Editing a nanobody against a single-stranded DNA-binding protein

The target was a single-stranded DNA-binding protein from Pseudomonadaceae, possibly just one domain of it.

Target sequence: MAFNLRIKITSTDVEVKSGTNARGPWEIREQEAYMFKSGDEFPEKIIIALGKEAPAYEPGMYELDEKSIYVGKFKQPQLSMRLRPVAAAAQQQKAS

The site lay mostly on the target's beta strands and mixed charged and hydrophobic side chains. The binder was a nanobody, an antibody domain with three binding loops, CDR1 to CDR3.

Starting binder sequence: QVQLQESGGGLVQPGGSLRLSCAASGSDYPPYDMGWYRQTPGNQRELVATINSDGGISYADSLKGRFTISRENAENTVYLQMNSLKPEDTAIYYCKYLAPLFINIMLLYWGQGTQVTVSS

Here is the predicted structure of the unmutated complex.
């Protein structure tokens, strides 16, 4: 129980924000989720910025993948959240 | 913890103008973006306008030209100038604040909302 961060996805809806700046058109794709930390009674609402070609996450419960930690440009650890389904939640979400 | 103070709502006649403001405090970091959404009873909140840290702006297409979002840099304050108001603009207007947490994850904060009523 040392680290217990869970992400709940409840919808595949994606909000797309876009415009044009001096470098040309830009687009940002955002998905809502809920973050549960160990010891918290209630989740915090979060926004996940999706990669340009990444599909929206399917509804379900997720945890951090260890690949979320990487060495950045200045040789220090950085965190870019990478999610994987929780095994029990993934089985529950695989209803055909 | 981010606190949002919204102001500027009220009752206005059709054709009138209002300026909403939202001041954010309690964050050590600038926001990823801030913006305005609105909601009528029985409907989902809808986007009105957002402004990101680069100054990039997005509007709902139906509101472009009548509403203008702007930001006061040093104060984490955004404004919504609403011109040529119509009865269908009657709604609760909510400030949205996205606080960076990870590179690809932001914490979402909503204001309590300010009522805008357009009526003769």
């Amino acid at each position: 129980m040392a680290f217990n961060l869970r992400i709940k996805i409840t919808s595949t809806d994606v909000e797309v924000k876009s415009g044009t700046n001096a470098r040309g058109p830009w687009e940002i794709r955002e998905q809502e989720a809920y973050m549960f930390k160990s010891g918290d009674e209630f989740p915090e609402k979060i926004i996940i910025a999706l990669g340009k070609e990444a599909p929206a996450y399917e509804p379900g419960m997720y945890e951090l993948d260890e690949k979320s930690i990487y060495v950045g440009k200045f040789k220090q650890p950085q965190l870019s959240m990478r999610l994987r389904p929780v095994a029990a939640a993934a089985q529950q979400q695989k209803a055909s | 913890q981010v606190q949002l103070q919204e102001s500027g709502g009220g009752l206005v006649q059709p054709g009138g103008s209002l300026r909403l403001s939202c001041a954010a405090s309690g964050s050590d970091y600038p926001p990823y973006d801030m913006g305005w959404y609105r909601q009528t009873p029985g409907n989902q909140r809808e986007l009105v306008a957002t402004i990101n840290s680069d100054g990039g702006i997005s509007y709902a297409d139906s509101l472009k030209g009548r509403f203008t979002i702007s930001r006061e840099n040093a104060e984490n304050t955004v404004y919504l100038q609403m011109n040529s108001l119509k009865p269908e603009d009657t709604a609760i207007y909510y400030c949205k604040y996205l606080a960076p947490l990870f590179i690809n994850i932001m914490l979402l904060y909503w204001g309590q909302g300010t009522q805008v009523t357009v009526s003769s």

All structures and binding effects described here were computed, not measured. Numbering runs sequentially along each chain and follows no antibody scheme.

In the starting model, the backbone of CDR3 residues N104, M106 and L108 hydrogen-bonded to that of target A49, I47 and K45, as neighbouring strands do in a sheet. Binder D33 and K96 formed salt bridges with target K17 and E15, respectively. Each trial was compared with the parent sequence, the best design up to that point.

In trial 1, Y32M in CDR1 was predicted to leave binding about the same. The tyrosine had only grazed target I28 and E30, and methionine found no steady partner, so there was probably little to lose. The edit was not kept.

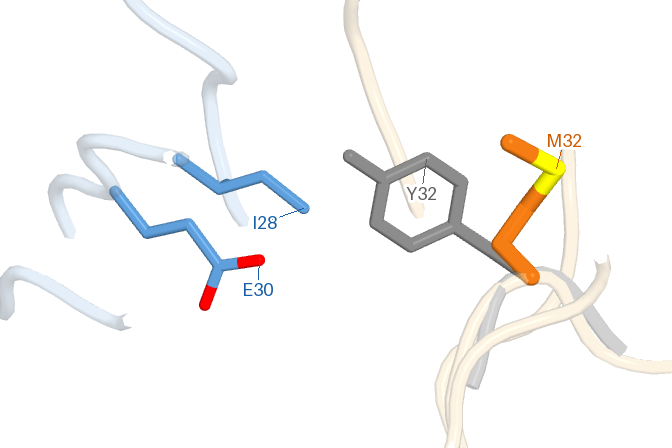
Y32M is shown near target I28 and E30, with the old side chain gray, the new one orange and target residues blue. Each close-up shows one of several predicted models, with close polar atoms joined by dashes; the description keeps to bonds found in a majority of the models.

Trial 2 made G56D in CDR2, which was predicted to improve binding. Glycine, lacking a side chain, had merely brushed target W26. Aspartate rested against both W26 and the target loop residue N21, and hydrogen-bonded to the latter. A carboxylate is a good partner for an asparagine amide, which may explain the gain. G56D joined the parent sequence.

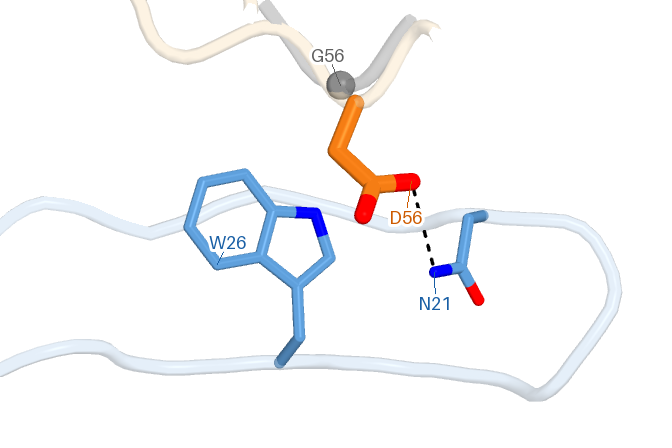
G56D is shown with target N21 and W26.

In trial 3, D33W in CDR1 made little difference to predicted binding. Tryptophan gave up the salt bridge to target K17 and instead lay against K17, W26 and I28. Elsewhere, binder L108 gained contact with target I46, while binder D56, S58 and N104 each lost some packing. Gains and losses may have cancelled, and D33 stayed.

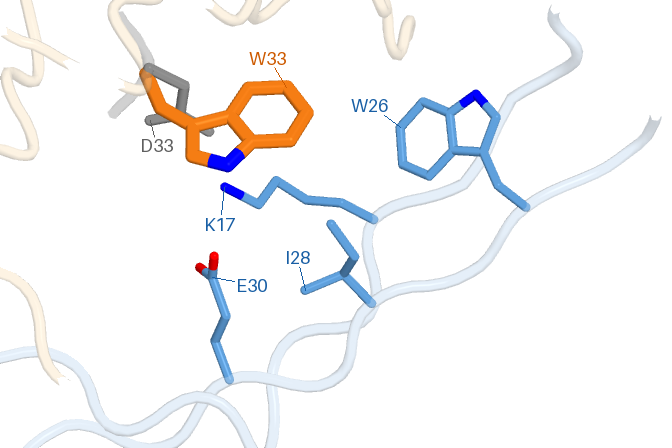
D33W is shown with target K17, W26, I28 and E30.

Trial 4, I103P/M106S in CDR3, was predicted to impair binding severely. Binder I103 had touched target Q78 and made a backbone hydrogen bond with L79, while binder M106 met target I47 through both backbone and side chain. The variant could not be placed reliably, so its contacts offered no explanation and neither edit could be singled out. Both were dropped.

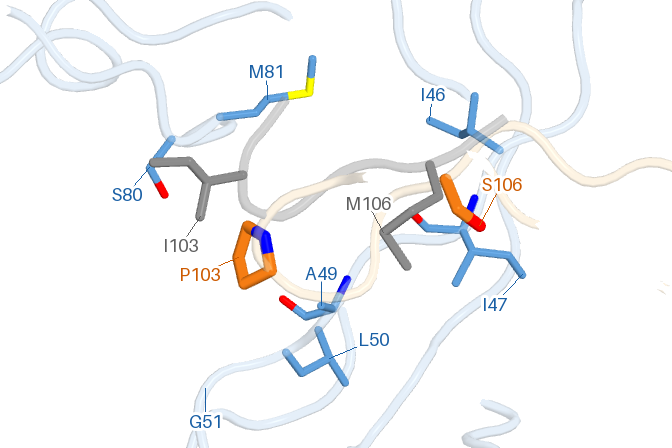
I103P/M106S is overlaid on the parent's pose, near target residues including I47, A49, S80 and M81.

Trial 5 combined F102L/M106S, and this too was predicted to impair binding greatly. In CDR3, the F102 ring had rested on hydrophobic target L79 and M81. Shrinking two hydrophobic side chains at once may have left the loop too little support, but there was no dependable model of the complex to check. The parent sequence stood.

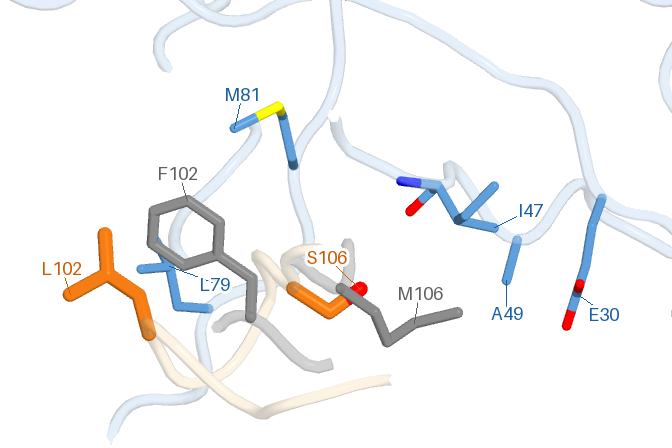
F102L/M106S is overlaid on the parent's pose, near target residues including I47, L79 and M81.

In trial 6, S58A/L98A was predicted to impair binding. In CDR2, A58 still touched target W26 but lost serine's contact with K17 and its hydrogen bond to the S18 backbone. In CDR3, A98 hardly reached target I47, which leucine had pressed against. The salt bridge from binder K96 to target E15 also disappeared, as did the packing of binder D56 on target N21. Either truncation could have been responsible, and neither was kept.

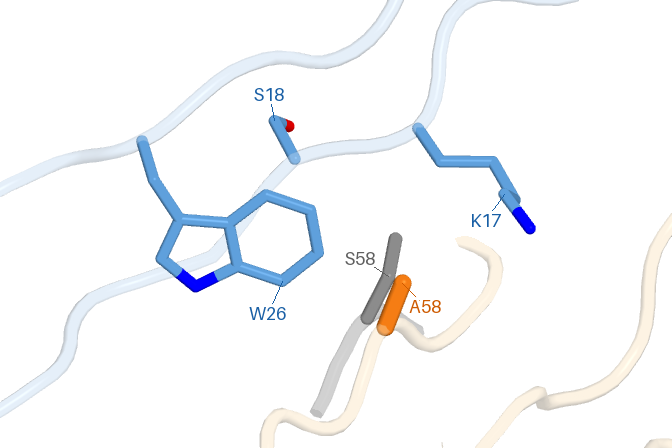
S58A is shown with target K17, S18 and W26.

Trial 7 introduced D33L/L107R, predicted to impair binding sharply. L33 touched target K17 but could not pair with its charge. In CDR3, L107 had leaned on target E44; arginine formed a salt bridge there but also approached the positive target K37. Binder K96 gained a salt bridge to target E30, while binder S58 lost its hydrogen bond and D56 and N104 lost some packing. The new charge pairs apparently did not cover these costs, and the variant was discarded.

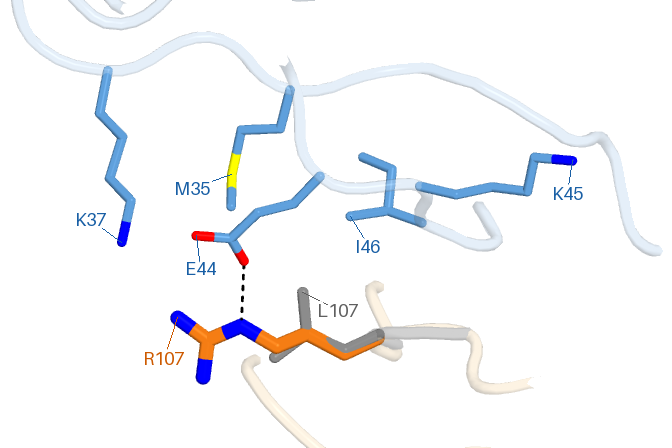
L107R is shown with target M35, K37, E44, K45 and I46.

In trial 8, I103P/N104G was predicted to improve binding. Proline settled against target L79, replacing isoleucine's backbone hydrogen bond there and its contact with Q78. Glycine kept the backbone bond to target A49 but shed asparagine's contacts with S80 and M81. Binder F102 now also reached target L64 and S68, although binder I105 lost touch with target I48. Rigid proline followed by flexible glycine often favors a turn, which may have seated the ring better. The edits were not tested separately, and both entered the parent sequence.

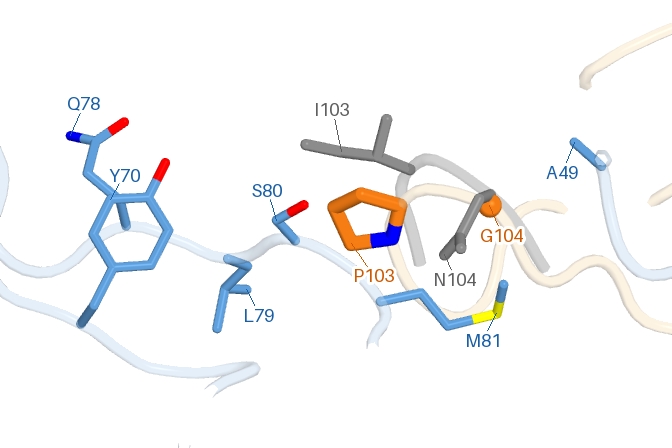
I103P/N104G is shown with target A49, Y70, Q78, L79, S80 and M81.

Trial 9, L98A/M106S, was predicted to impair binding heavily and was not kept. Both original side chains had lain against target I47, so shortening them together may have uncovered that hydrophobic residue. This remained an inference, since the variant's position on the target was uncertain.

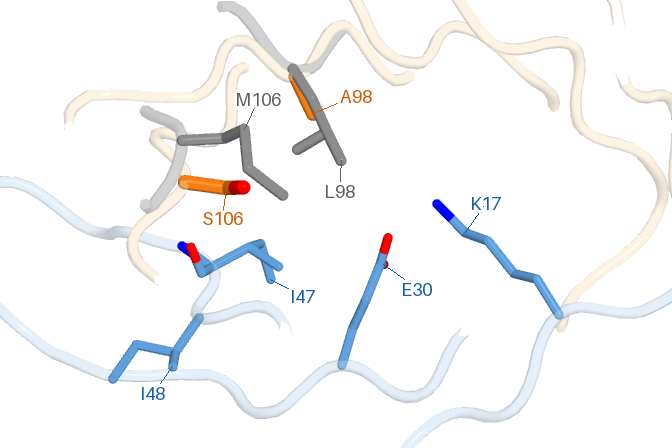
L98A/M106S is overlaid on the parent's pose, with target K17, E30, I47 and I48.

In trial 10, F102L alone was predicted to impair binding by a wide margin. Phenylalanine had nestled among target L64, S68, L79, S80 and M81, whereas leucine only skimmed L79. Hydrophobicity alone seemed insufficient, and the patch probably suited the reach and flat face of the ring. F102 stayed.

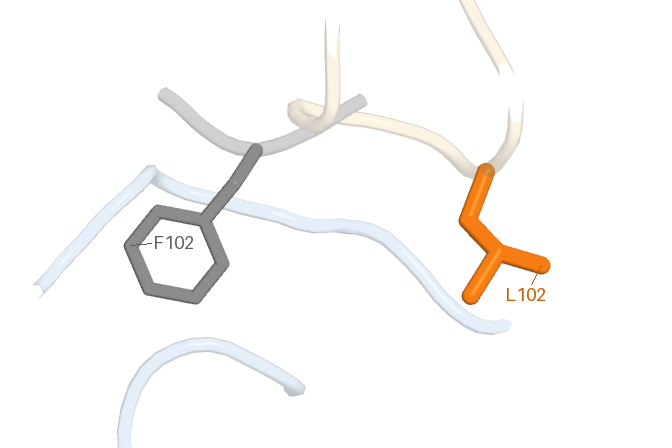
F102L is shown with the old binder overlaid on the new pose and no target residue near enough to draw.

Trial 11 made M106S by itself, leaving predicted binding essentially unchanged. Serine lost the side-chain contact with target I47 but preserved the backbone hydrogen bond. Set beside trial 9, this suggested that methionine was dispensable while binder L98 still covered I47, though L98A was never tried alone. The parent sequence kept M106.

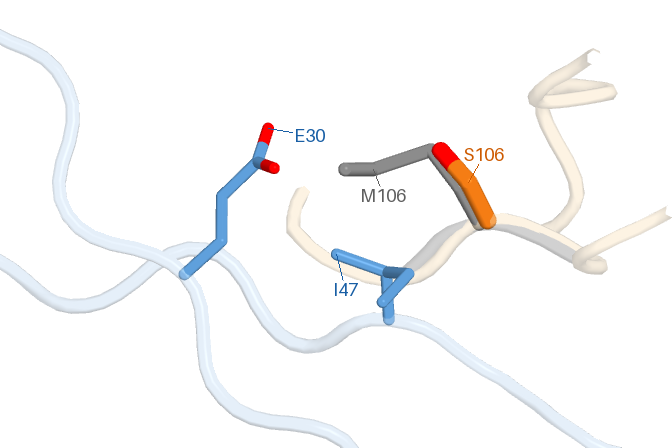
M106S is shown with target E30 and I47.

In trial 12, I57L/M106S was predicted neither to improve nor to impair binding appreciably. In CDR2, leucine made the same glancing contacts with target S18, G19 and W26 as isoleucine, and S106 again held the backbone bond to target I47. Neither edit was carried forward.

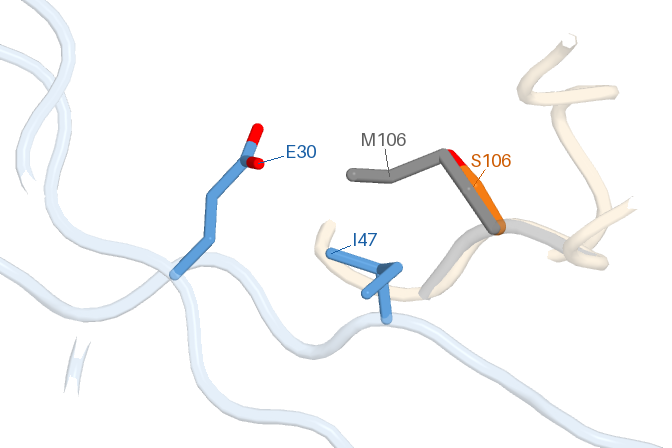
The M106S edit of this pair is shown beside target E30 and I47.

Trial 13 isolated I57L, and predicted binding again held level. The residue remained at the fringe of target S18, G19 and W26, where its branching seemed to matter little. Binder F102 lost contact with target S68 at no evident cost. The parent sequence was unchanged.

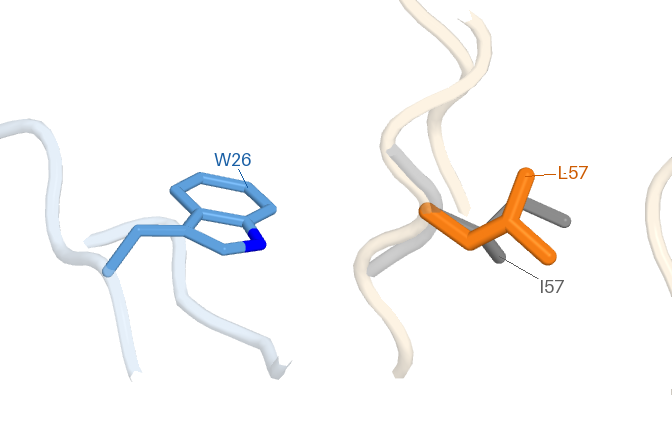
I57L is shown with target W26.

For trial 14, S58A/M106S, the prediction was little change in binding. A58 retained contact only with target W26, and S106 only its backbone bond to target I47. Because losing the S58 hydroxyl was tolerated here, L98A became the likelier cause of the decline in trial 6, although the parent sequence had since changed. The pair was not adopted.

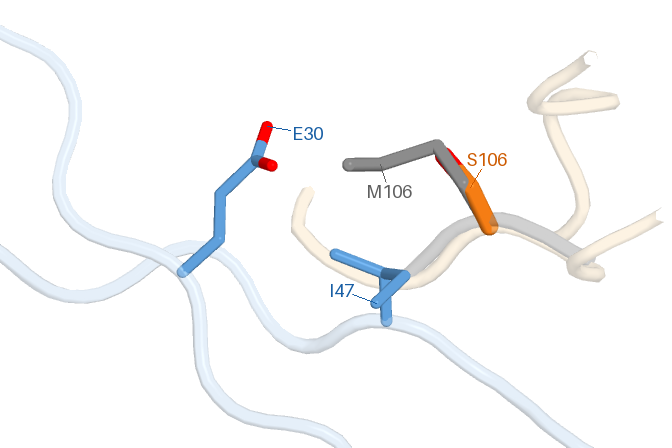
M106S, one of the two edits, is shown near target E30 and I47.

In trial 15, D33E/M106A was predicted to impair binding drastically and was dropped. Binder D33 had paired with target K17 while lying near the negative E30, so a longer acid may have fitted poorly. Alanine would also have removed most of the side chain that binder M106 laid against target I47. No trustworthy pose emerged to distinguish these possibilities.

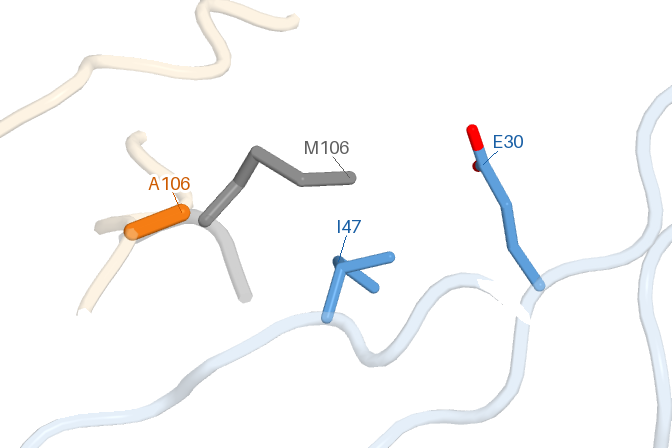
M106A is overlaid on the parent's pose, with target E30 and I47.

Trial 16, S58A/P100K, had no clear effect on predicted binding. A58 again touched target W26 without serine's other contacts. Position 100 in CDR3 made no lasting contact as either proline or lysine, which may explain its tolerance. Neither edit was kept.

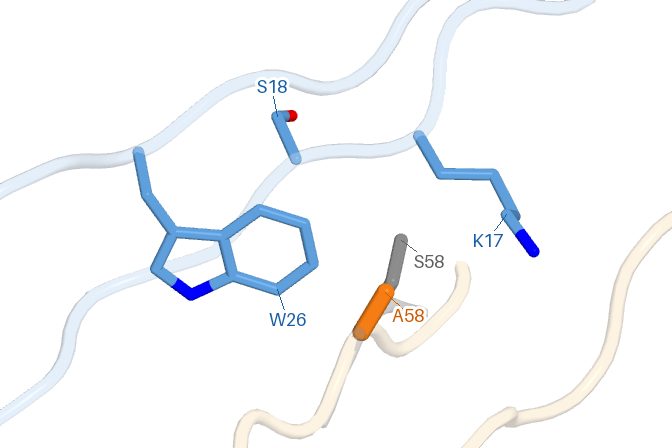
S58A is shown beside target K17, S18 and W26.

The best design overall came from trial 8 and carried G56D/I103P/N104G. It was predicted to bind far better than the starting design, with moderate confidence in the modelled interface.

Final binder sequence: QVQLQESGGGLVQPGGSLRLSCAASGSDYPPYDMGWYRQTPGNQRELVATINSDGDISYADSLKGRFTISRENAENTVYLQMNSLKPEDTAIYYCKYLAPLFPGIMLLYWGQGTQVTVSS

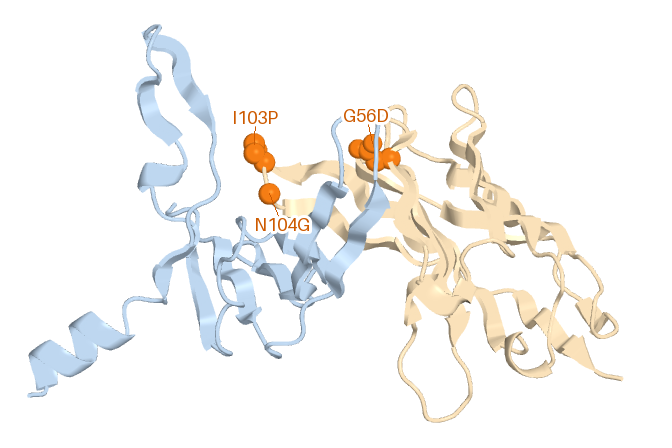
The final complex is shown with the target pale blue, the binder pale orange and the side chains that differ from the start as orange spheres.

For this target, the predictions favored a CDR3 whose backbone at positions 104, 106 and 108 paired with target A49, I47 and K45. The clearest side-chain preference was for aromatic F102 against the patch around target L64, L79 and M81, best accompanied by proline and glycine at 103 and 104. Hydrophobic cover for target I47 also appeared important, with leucine at binder position 98 the safer choice. On the polar side, the models favored aspartate at 56 beside target N21, and the best design retained D33 against target K17 and Y37 and K96 against target E15, although Y37 and K96 were never edited.

Binder positions 32, 57, 58 and 100 could accept the replacements tried without a predicted gain. The predictions argued against leucine at 102, against shortening 98 and 106 together, and against D33L/L107R and D33E/M106A. They also favored caution with a small side chain at 106: serine was tolerated alone, but fared badly whenever it arrived with another CDR3 edit.